# Designing a minibinder against a Coemansia ankyrin

The target is an ankyrin from Coemansia, possibly one domain of the full protein.

Target sequence: MFLTLLLVRVIVEEQLLSACMMDQSDLVRELLQTTRTINVNHTNGLGYTALHYAAQTGSIDCVKLLVGQRRINPNIQDKLDKDTPLHKALIHCEESEDALELTKLLLKAGSDPRIVNKKLQRPVNLVEPEEEDIRRLLLQATLAFDSRRNKRVDSNDEKSGKESDDDDDGSCSSD

Starting binder: REERRKEYRKISRKMTKIFREEFEKIKEEAEKIGDKKERKILLLIIQLILFKIMEKYQKLLAKYFREN

In silico complex, binder last:
């Protein structure tokens, strides 16, 4: 009984990754609907999640389905390059319009644009200078992450601030 | 350095395209299987095998561009 359930889970999770690599959004939808216990953040031997593969291959419909999952973690870094799915989208996507849409989807899902890969690159460091819309989105998301962190710190009354991080002072009146 | 990055990206995309195209050919051959359930199971197994092969090639490609 338990062995059968374990085998089914592993097969379905690997199938999810392969479906994203193959751009099979109908299969992704089916897997997500029929297997409630699926680990949408499953990693293969490279440390890739389904979202890494969908972002890398420009499989936009697969990305849409994955980011709709409540437990999706868009900030997992692979083992080879320490890239997030957002890094993969910007490295591999050839069309500017697709890269922009992937960036929007991933940022909306909570991708943190401040995460650096193994080469110490943030996602913005991978963006061509001419891609002003993508750079603007990444900057806006960075500011939103910093603002949201400040609100949570104030709410929790946490004092991890070692000096120099006075941007956590909470005296900012902007909104 | 930028040239190596573009070369890696190009090869990776081509590998993905080849695996996608080969799987589509297999799907067309699988239409000969009349039982929809048997066809679906066979395609699942084949896709997983192809994916594991692709994973090995991704690892080799990354190693090559890291060392060269």
């Amino acid at each position: 009984m338990f062995l059968t359930l374990l085998l089914v889970r592993v097969i379905v999770e690997e199938q999810l990754l392969s479906a994203c690599m193959m751009d099979q959004s109908d299969l992704v939808r089916e897997l997500l609907q029929t297997t409630r216990t699926i680990n949408v953040n499953h990693t293969n031997g490279l440390g890739y999640t389904a979202l890494h593969y969908a972002a890398q291959t420009g499989s936009i419909d697969c990305v849409k389905l994955l980011v709709g999952q409540r437990r999706i973690n868009p900030n997992i870094q692979d083992k080879l390059d320490k890239d997030t799915p957002l890094h993969k989208a910007l490295i591999h996507c050839e069309e500017s319009e697709d890269a922009l849409e992937l960036t929007k989807l991933l940022l909306k899902a909570g991708s943190d644009p401040r995460i650096v890969n193994k080469k110490l690159q943030r996602p913005v460091n991978l963006v061509e200078p001419e891609e002003e819309d993508i750079r603007r989105l990444l900057l806006q998301a960075t500011l939103a992450f910093d603002s949201r962190r400040n609100k949570r710190v104030d709410s929790n009354d946490e004092k991890s601030g070692k000096e120099s991080d006075d941007d956590d002072d909470g005296s900012c009146s902007s909104d | 350095r930028e040239e190596r990055r573009k070369e890696y990206r190009k090869i990776s995309r081509k590998m993905t395209k080849i695996f996608r195209e080969e799987f589509e050919k297999i799907k067309e051959e699988a239409e000969k299987i009349g039982d929809k359930k048997e066809r679906k199971i066979l395609l699942l197994i084949i896709q997983l095998i192809l994916f594991k092969i692709m994973e090995k090639y991704q690892k080799l490609l990354a190693k090559y561009f890291r060392e060269n």

Every structure here is predicted, and each effect is judged from the modelled interface, with nothing measured in a lab.

## The start of helix 1 and contacts along helix 2

Trial 1 makes R5L in the binder's first helix, where the arginine only grazes target Q121 and L126. Predicted binding stays level, so the starting sequence remains the working design. The leucine just brushes target I91, apparently trading one marginal contact for another.

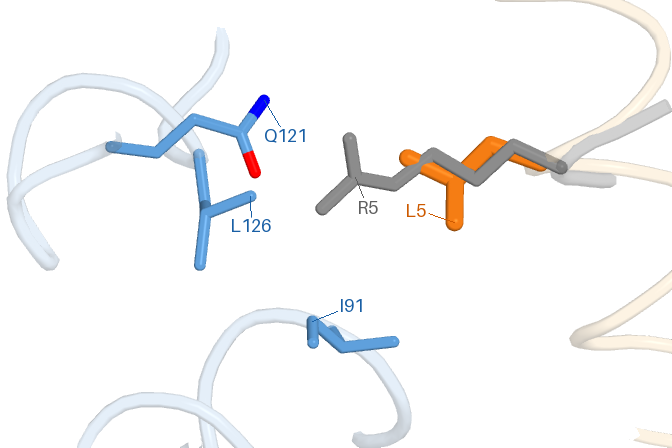
R5L beside target I91, Q121 and L126, with the old side chain in gray, the new one in orange and target residues in blue. The close-ups each come from a single predicted structure, whose polar contacts are dashed; the text goes by what most predictions agree on, which may be fewer bonds.

Trial 2 combines R5H with A62K, which replaces a helix 2 alanine that scarcely reaches target L80. With both in place, the target is predicted to be engaged about as well as by the working design, and neither is kept. H5 hydrogen bonds to target K119, while K62 lies against target L80 and forms a salt bridge with D81. K62 also approaches the target's positive K88, and binder R9 comes off target H92, so gains and losses may cancel.

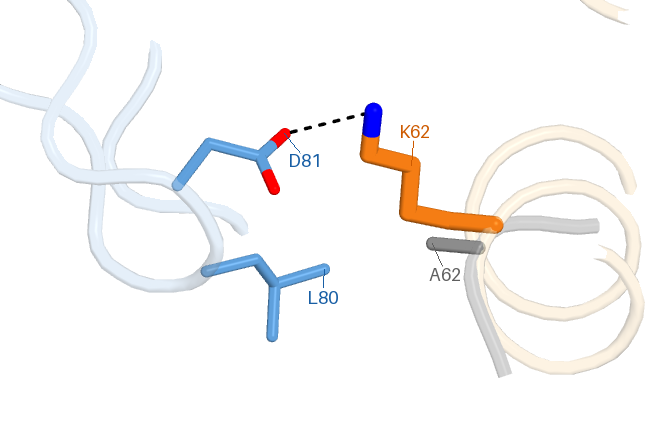
A62K with target L80 and D81.

Trial 3 is R5Q/L44N, the leucine being a helix 2 residue that rests against target Q15. With these substitutions, the complex is expected to form about as readily, and the working design stands. Q5 and N44 make only glancing contact with target K119 and Q15, respectively. Position 5 looks permissive, and the leucine at 44 seems to contribute little here.

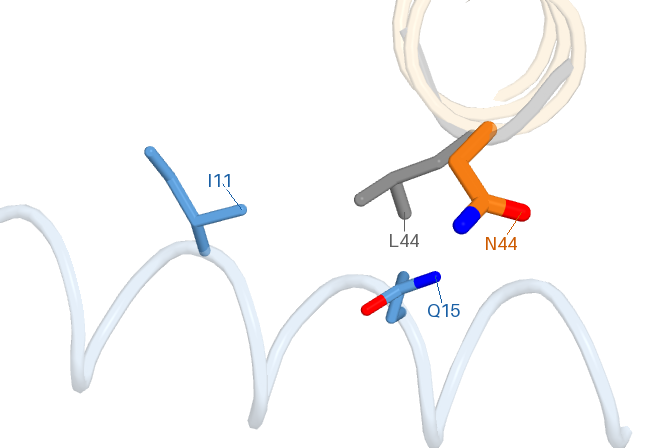
L44N with target I11 and Q15.

## The middle of helix 2

Trial 4 is L48E/E55P. Binder L48 leans on target E14. E55 sits near that same acid, touches target N44 and L46, and hydrogen bonds to the backbone of G45. Predicted affinity goes down sharply, and the pair is discarded. The binder cannot be placed reliably, so there are no new contacts to read. Either substitution could be responsible: E48 would put a negative charge beside target E14, and proline tends to break a helix.

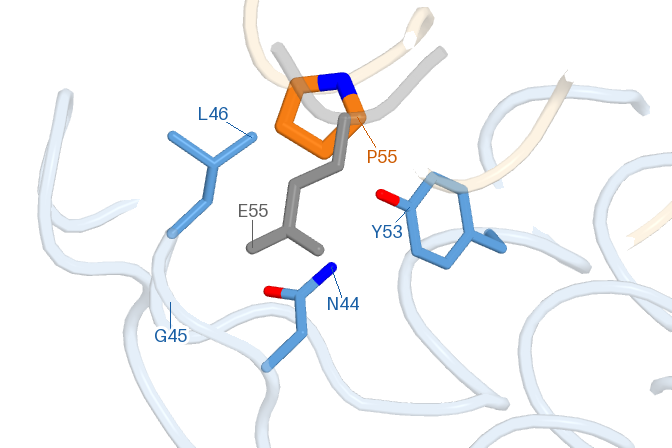
E55P with target N44, G45, L46 and Y53.

Trial 5, Q47S, shortens a binder glutamine that sits against target S18 and hydrogen bonds to S18 and Q24. Predicted binding drops, so Q47 stays. The serine retains only a backbone hydrogen bond with target S18, and the binder's Y8, R13 and L44 lose packing while other contacts appear. Serine is probably too short to reach target Q24, which may matter in this version of the binder.

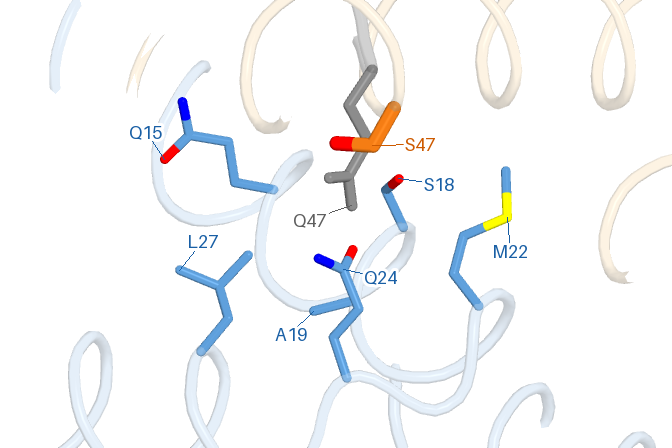
Q47S with target Q15, S18, A19, M22, Q24 and L27.

Trial 6, E55R, reverses the charge of the binder glutamate lying near target E14, N44, G45 and L46. The target is predicted to be engaged far less well than by the working design, and the substitution is dropped. R55 does form a salt bridge with target E14, but binder K52 loses its own, the bond to the target's G45 backbone disappears, and binder Q58 no longer stacks against target Y53. Relieving an apparent repulsion seems to cost more than it returns when it displaces the neighbours' interactions.

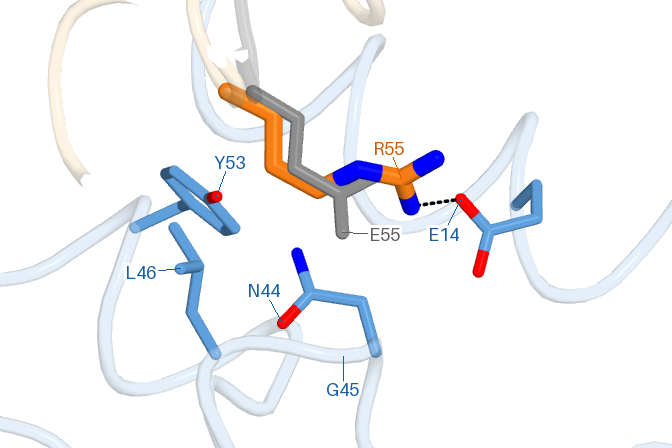
E55R with target E14, N44, G45, L46 and Y53.

## The far end of helix 2 and the face of helix 1

Trial 7 is K17A/A62I. Binder K17 has no consistent target contact, and A62 only skims target L80. The complex is expected to form more readily, and this variant becomes the working design. A17 still makes no lasting contact, whereas I62 settles against target L80. Binder Y8 gains contact with target I91, and L44 with L27, although R20 loses its hydrogen bonds to target T57 and S59. Better hydrophobic packing at 62 is plausible, but alanine also favors helices, and this trial cannot divide the credit.

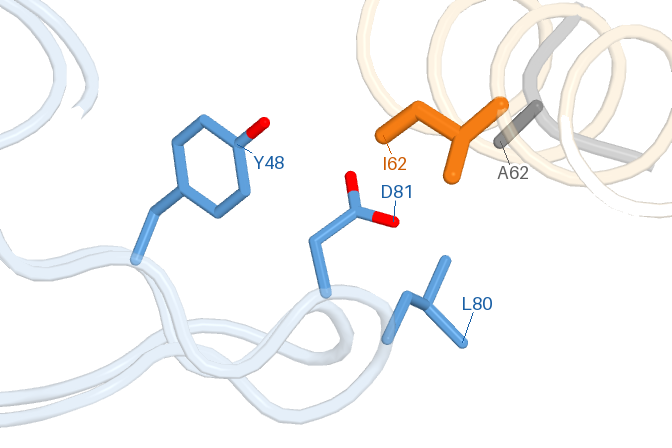
A62I with target Y48, L80 and D81.

Trial 8 is R13V/R20K, both on helix 1. R13 forms a salt bridge with target E94, while R20 lies along target M22 and hydrogen bonds to the backbone of M21. Predicted affinity falls steeply, and both arginines stay. V13 merely grazes target H92, and K20 keeps the M22 contact without the backbone bond. Valine cannot hydrogen bond through its side chain, and lysine lacks arginine's broad set of donors, so either loss could matter.

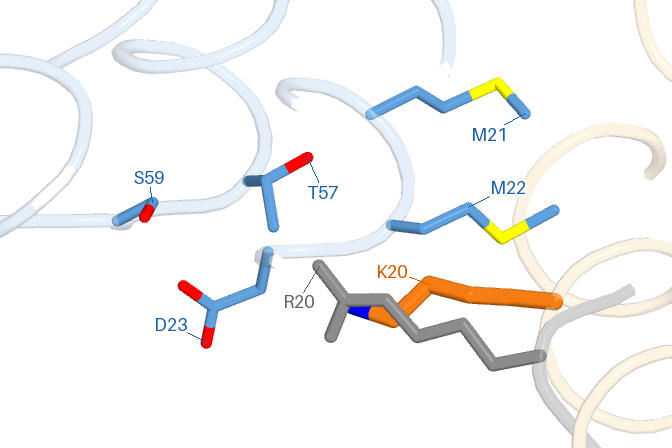
R20K with target M21, M22, D23, T57 and S59.

Trial 9, Y8W, enlarges the binder ring that rests on target I91 and H92. Modelled binding weakens, so tyrosine is retained. W8 touches H92 but no longer I91, which binder R9 picks up instead. The larger ring may fit this edge less well, though the contacts give no clear explanation, since binder R20 also regains its bonds to target T57 and S59.

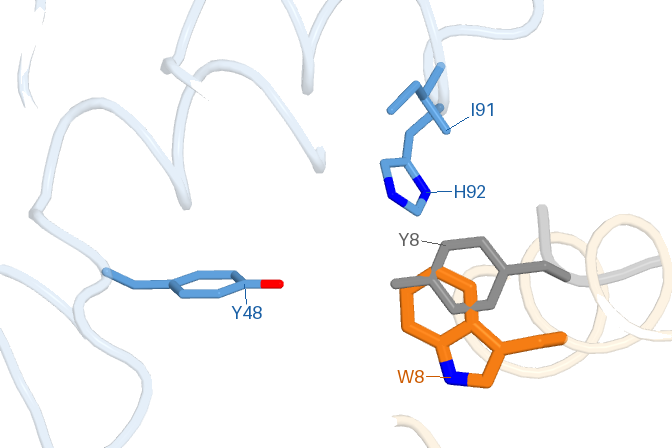
Y8W with target Y48, I91 and H92.

## The patch around target M21 and its flanks

Trial 10 is F51I/E55H. Binder F51 nestles among target L17, S18, M21 and Y53, with E55 one turn along by the target's N44 to L46 loop. With this pair, predicted engagement is far poorer than for the working design, which is unchanged. No dependable binding arrangement emerges. Isoleucine may fail to cover what the flat ring covers, but histidine at 55 could equally be the cause.

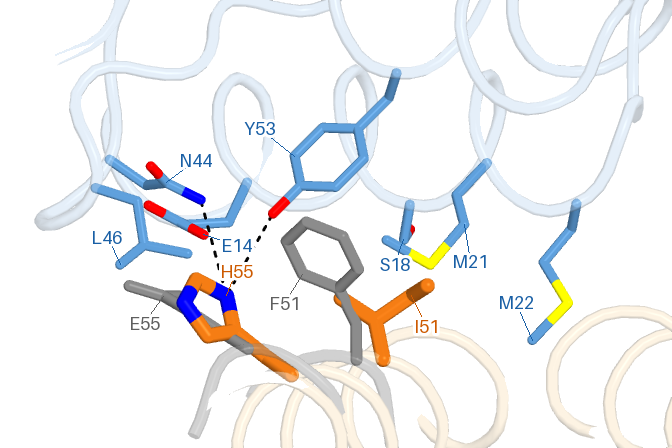
F51I/E55H with target E14, S18, M21, M22, N44, L46 and Y53.

Trial 11, F51Y, adds a hydroxyl to the ring in that patch of target L17, S18, M21 and Y53. The complex is expected to form less readily, and phenylalanine stays. Y51 keeps the same neighbours and adds a hydrogen bond to target N44, but binder F23 parts from target M22, and L44 from L27. Accommodating the hydroxyl may shift the binder enough to outweigh the new bond.

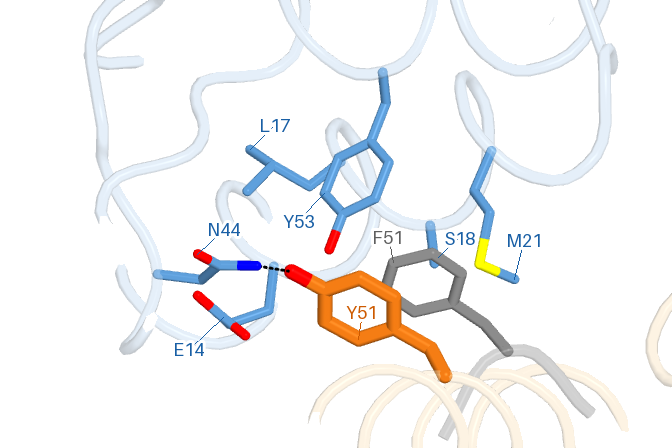
F51Y with target E14, L17, S18, M21, N44 and Y53.

Trial 12 is R13N/Q47S. R13 pairs with target E94, and Q47 now touches target M22 as well as bonding to S18 and Q24. Predicted affinity stays about the same, and the pair is not adopted. N13 hydrogen bonds to target H92 and E94, while S47 again has just a backbone bond with S18. Since Q47S alone was unfavorable earlier, either N13 compensates or the K17A/A62I background is more forgiving. The salt bridge at 13 is apparently replaceable.

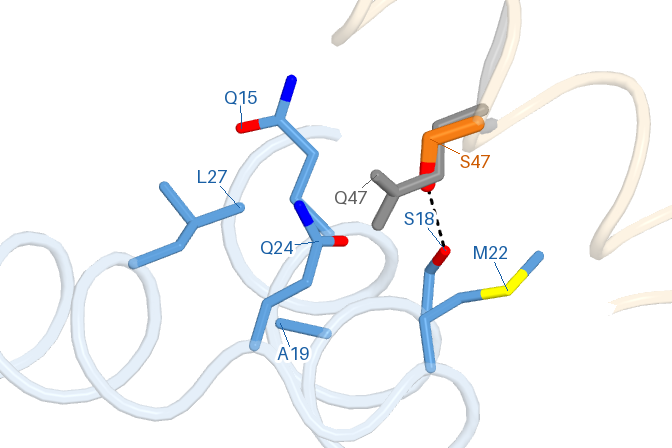
Q47S with target Q15, S18, A19, M22, Q24 and L27.

Trial 13, I62V, trims one carbon from the binder side chain lying against target L80. Predicted binding drops, so I62 is kept. Valine still reaches L80, but binder Q58 loses its hydrogen bond to target Y53, and L44 leaves target L27. Isoleucine's extra reach may help seat the whole helix, which supports a role for it in trial 7.

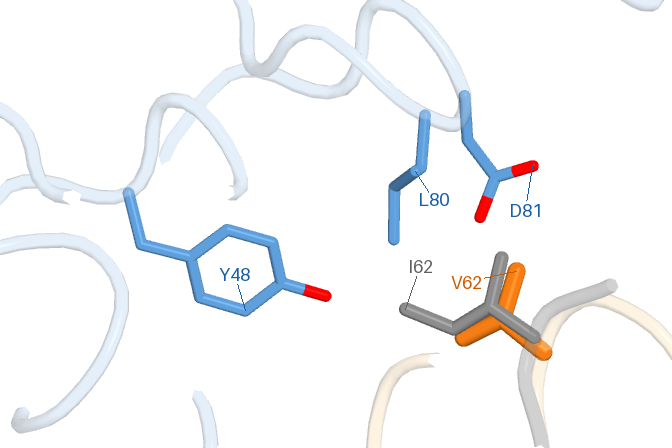
I62V with target Y48, L80 and D81.

Trial 14 is L44V/F51Q. Binder L44 contacts target Q15 and L27, and F51 occupies the patch around target M21. The target is predicted to be engaged much less well than by the working design, and both substitutions are set aside. V44 holds on to Q15 only. Q51 touches target S18 and hydrogen bonds to Y53, but gives up L17 and M21. Losing that hydrophobic cover is the likelier cause, given the tolerance at 44 in trial 3, although it is not isolated here.

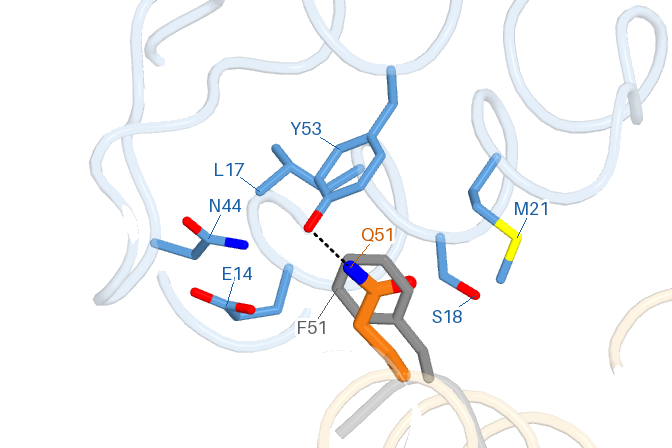
F51Q with target E14, L17, S18, M21, N44 and Y53.

Trial 15, M54Y, replaces a binder methionine that lies against target M21. The complex is expected to form more readily, and M54Y joins K17A/A62I in the working design. Y54 contacts both target M21 and Y53. On helix 1, T16 meets target T57 again and R20 recovers its bonds to T57 and S59, though a few helix 2 contacts lapse. The ring probably fills more of the hydrophobic surface beside binder F51, and may help position helix 1.

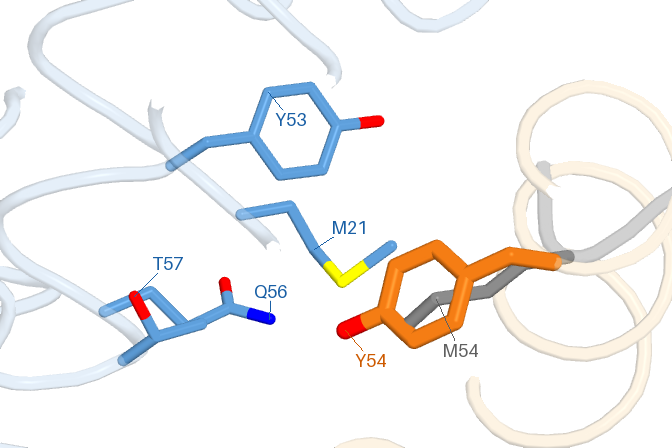
M54Y with target M21, Y53, Q56 and T57.

Trial 16 is Y54K/E55S. Binder Y54 covers target M21 and Y53, and E55, still near target E14, now hydrogen bonds to target N44. Predicted affinity goes down a long way, and the pair is rejected. The prediction yields no trustworthy complex. Lysine would bring a charge to a hydrophobic patch, and serine may be too short to do the glutamate's job, but their effects cannot be separated.

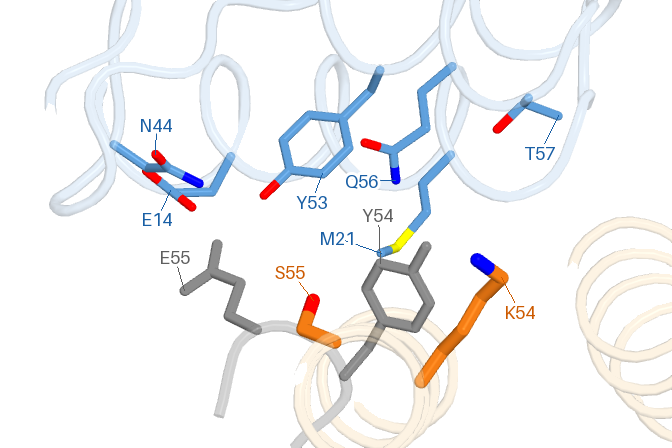
Y54K/E55S with target E14, M21, N44, Y53, Q56 and T57.

## The binder's C-terminus

Trial 17, E67A, changes a binder residue with no persistent target contact. Predicted binding stays level, and the substitution is not carried forward. A67 also stays clear of the target, which likely explains the result, and a new contact between binder L50 and target M22 brings no evident benefit.

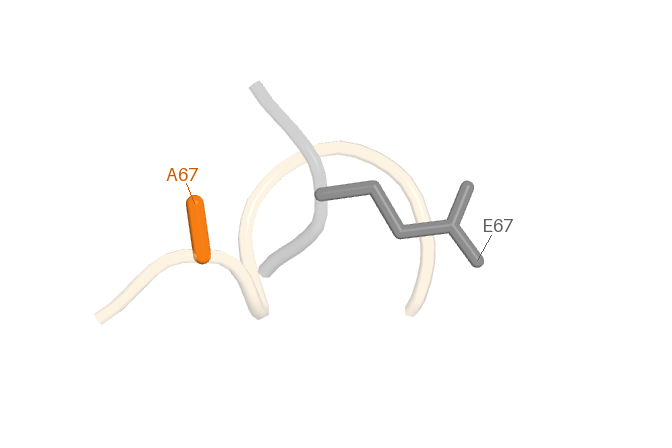
E67A, with no target residue close enough to be drawn.

## What this target wants from a binder

The best design overall is the one from trial 15, carrying K17A/M54Y/A62I. Its modelled interface is confident, and it is predicted to bind far better than the starting binder.

Final binder: REERRKEYRKISRKMTAIFREEFEKIKEEAEKIGDKKERKILLLIIQLILFKIYEKYQKLLIKYFREN

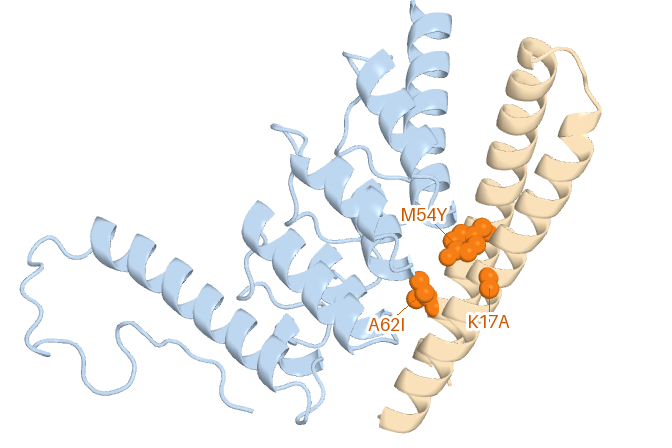
The whole final complex, with the target in pale blue, the binder in pale orange and side chains that differ from the start as orange spheres.

The predictions favor aromatic cover over target M21 and Y53: phenylalanine at binder position 51, where even an added hydroxyl is costly, and tyrosine at 54. At 62, against target L80, they prefer isoleucine to valine. They also favor keeping E55 by target N44 despite the nearby E14, with K52 supplying the salt bridge to that acid. Every variant that replaces E55 fares far worse in prediction, although only arginine was tried alone.

On helix 1, the predictions prefer tyrosine to tryptophan at 8, beside target H92. The cautious choices are a hydrogen-bonding side chain at 13 for target E94, and arginine at 20 for the target's M21 backbone, T57 and S59, though neither position was varied alone. Glutamine at 47, reaching target S18 and Q24, is the safer option, with a value that depends on context. Positions 5 and 67 appear tolerant, and 44 may be too.

The predictions argue against polar or smaller replacements for the central rings, proline within helix 2, and substitutions that win a salt bridge or hydrogen bond at the expense of the surrounding contacts.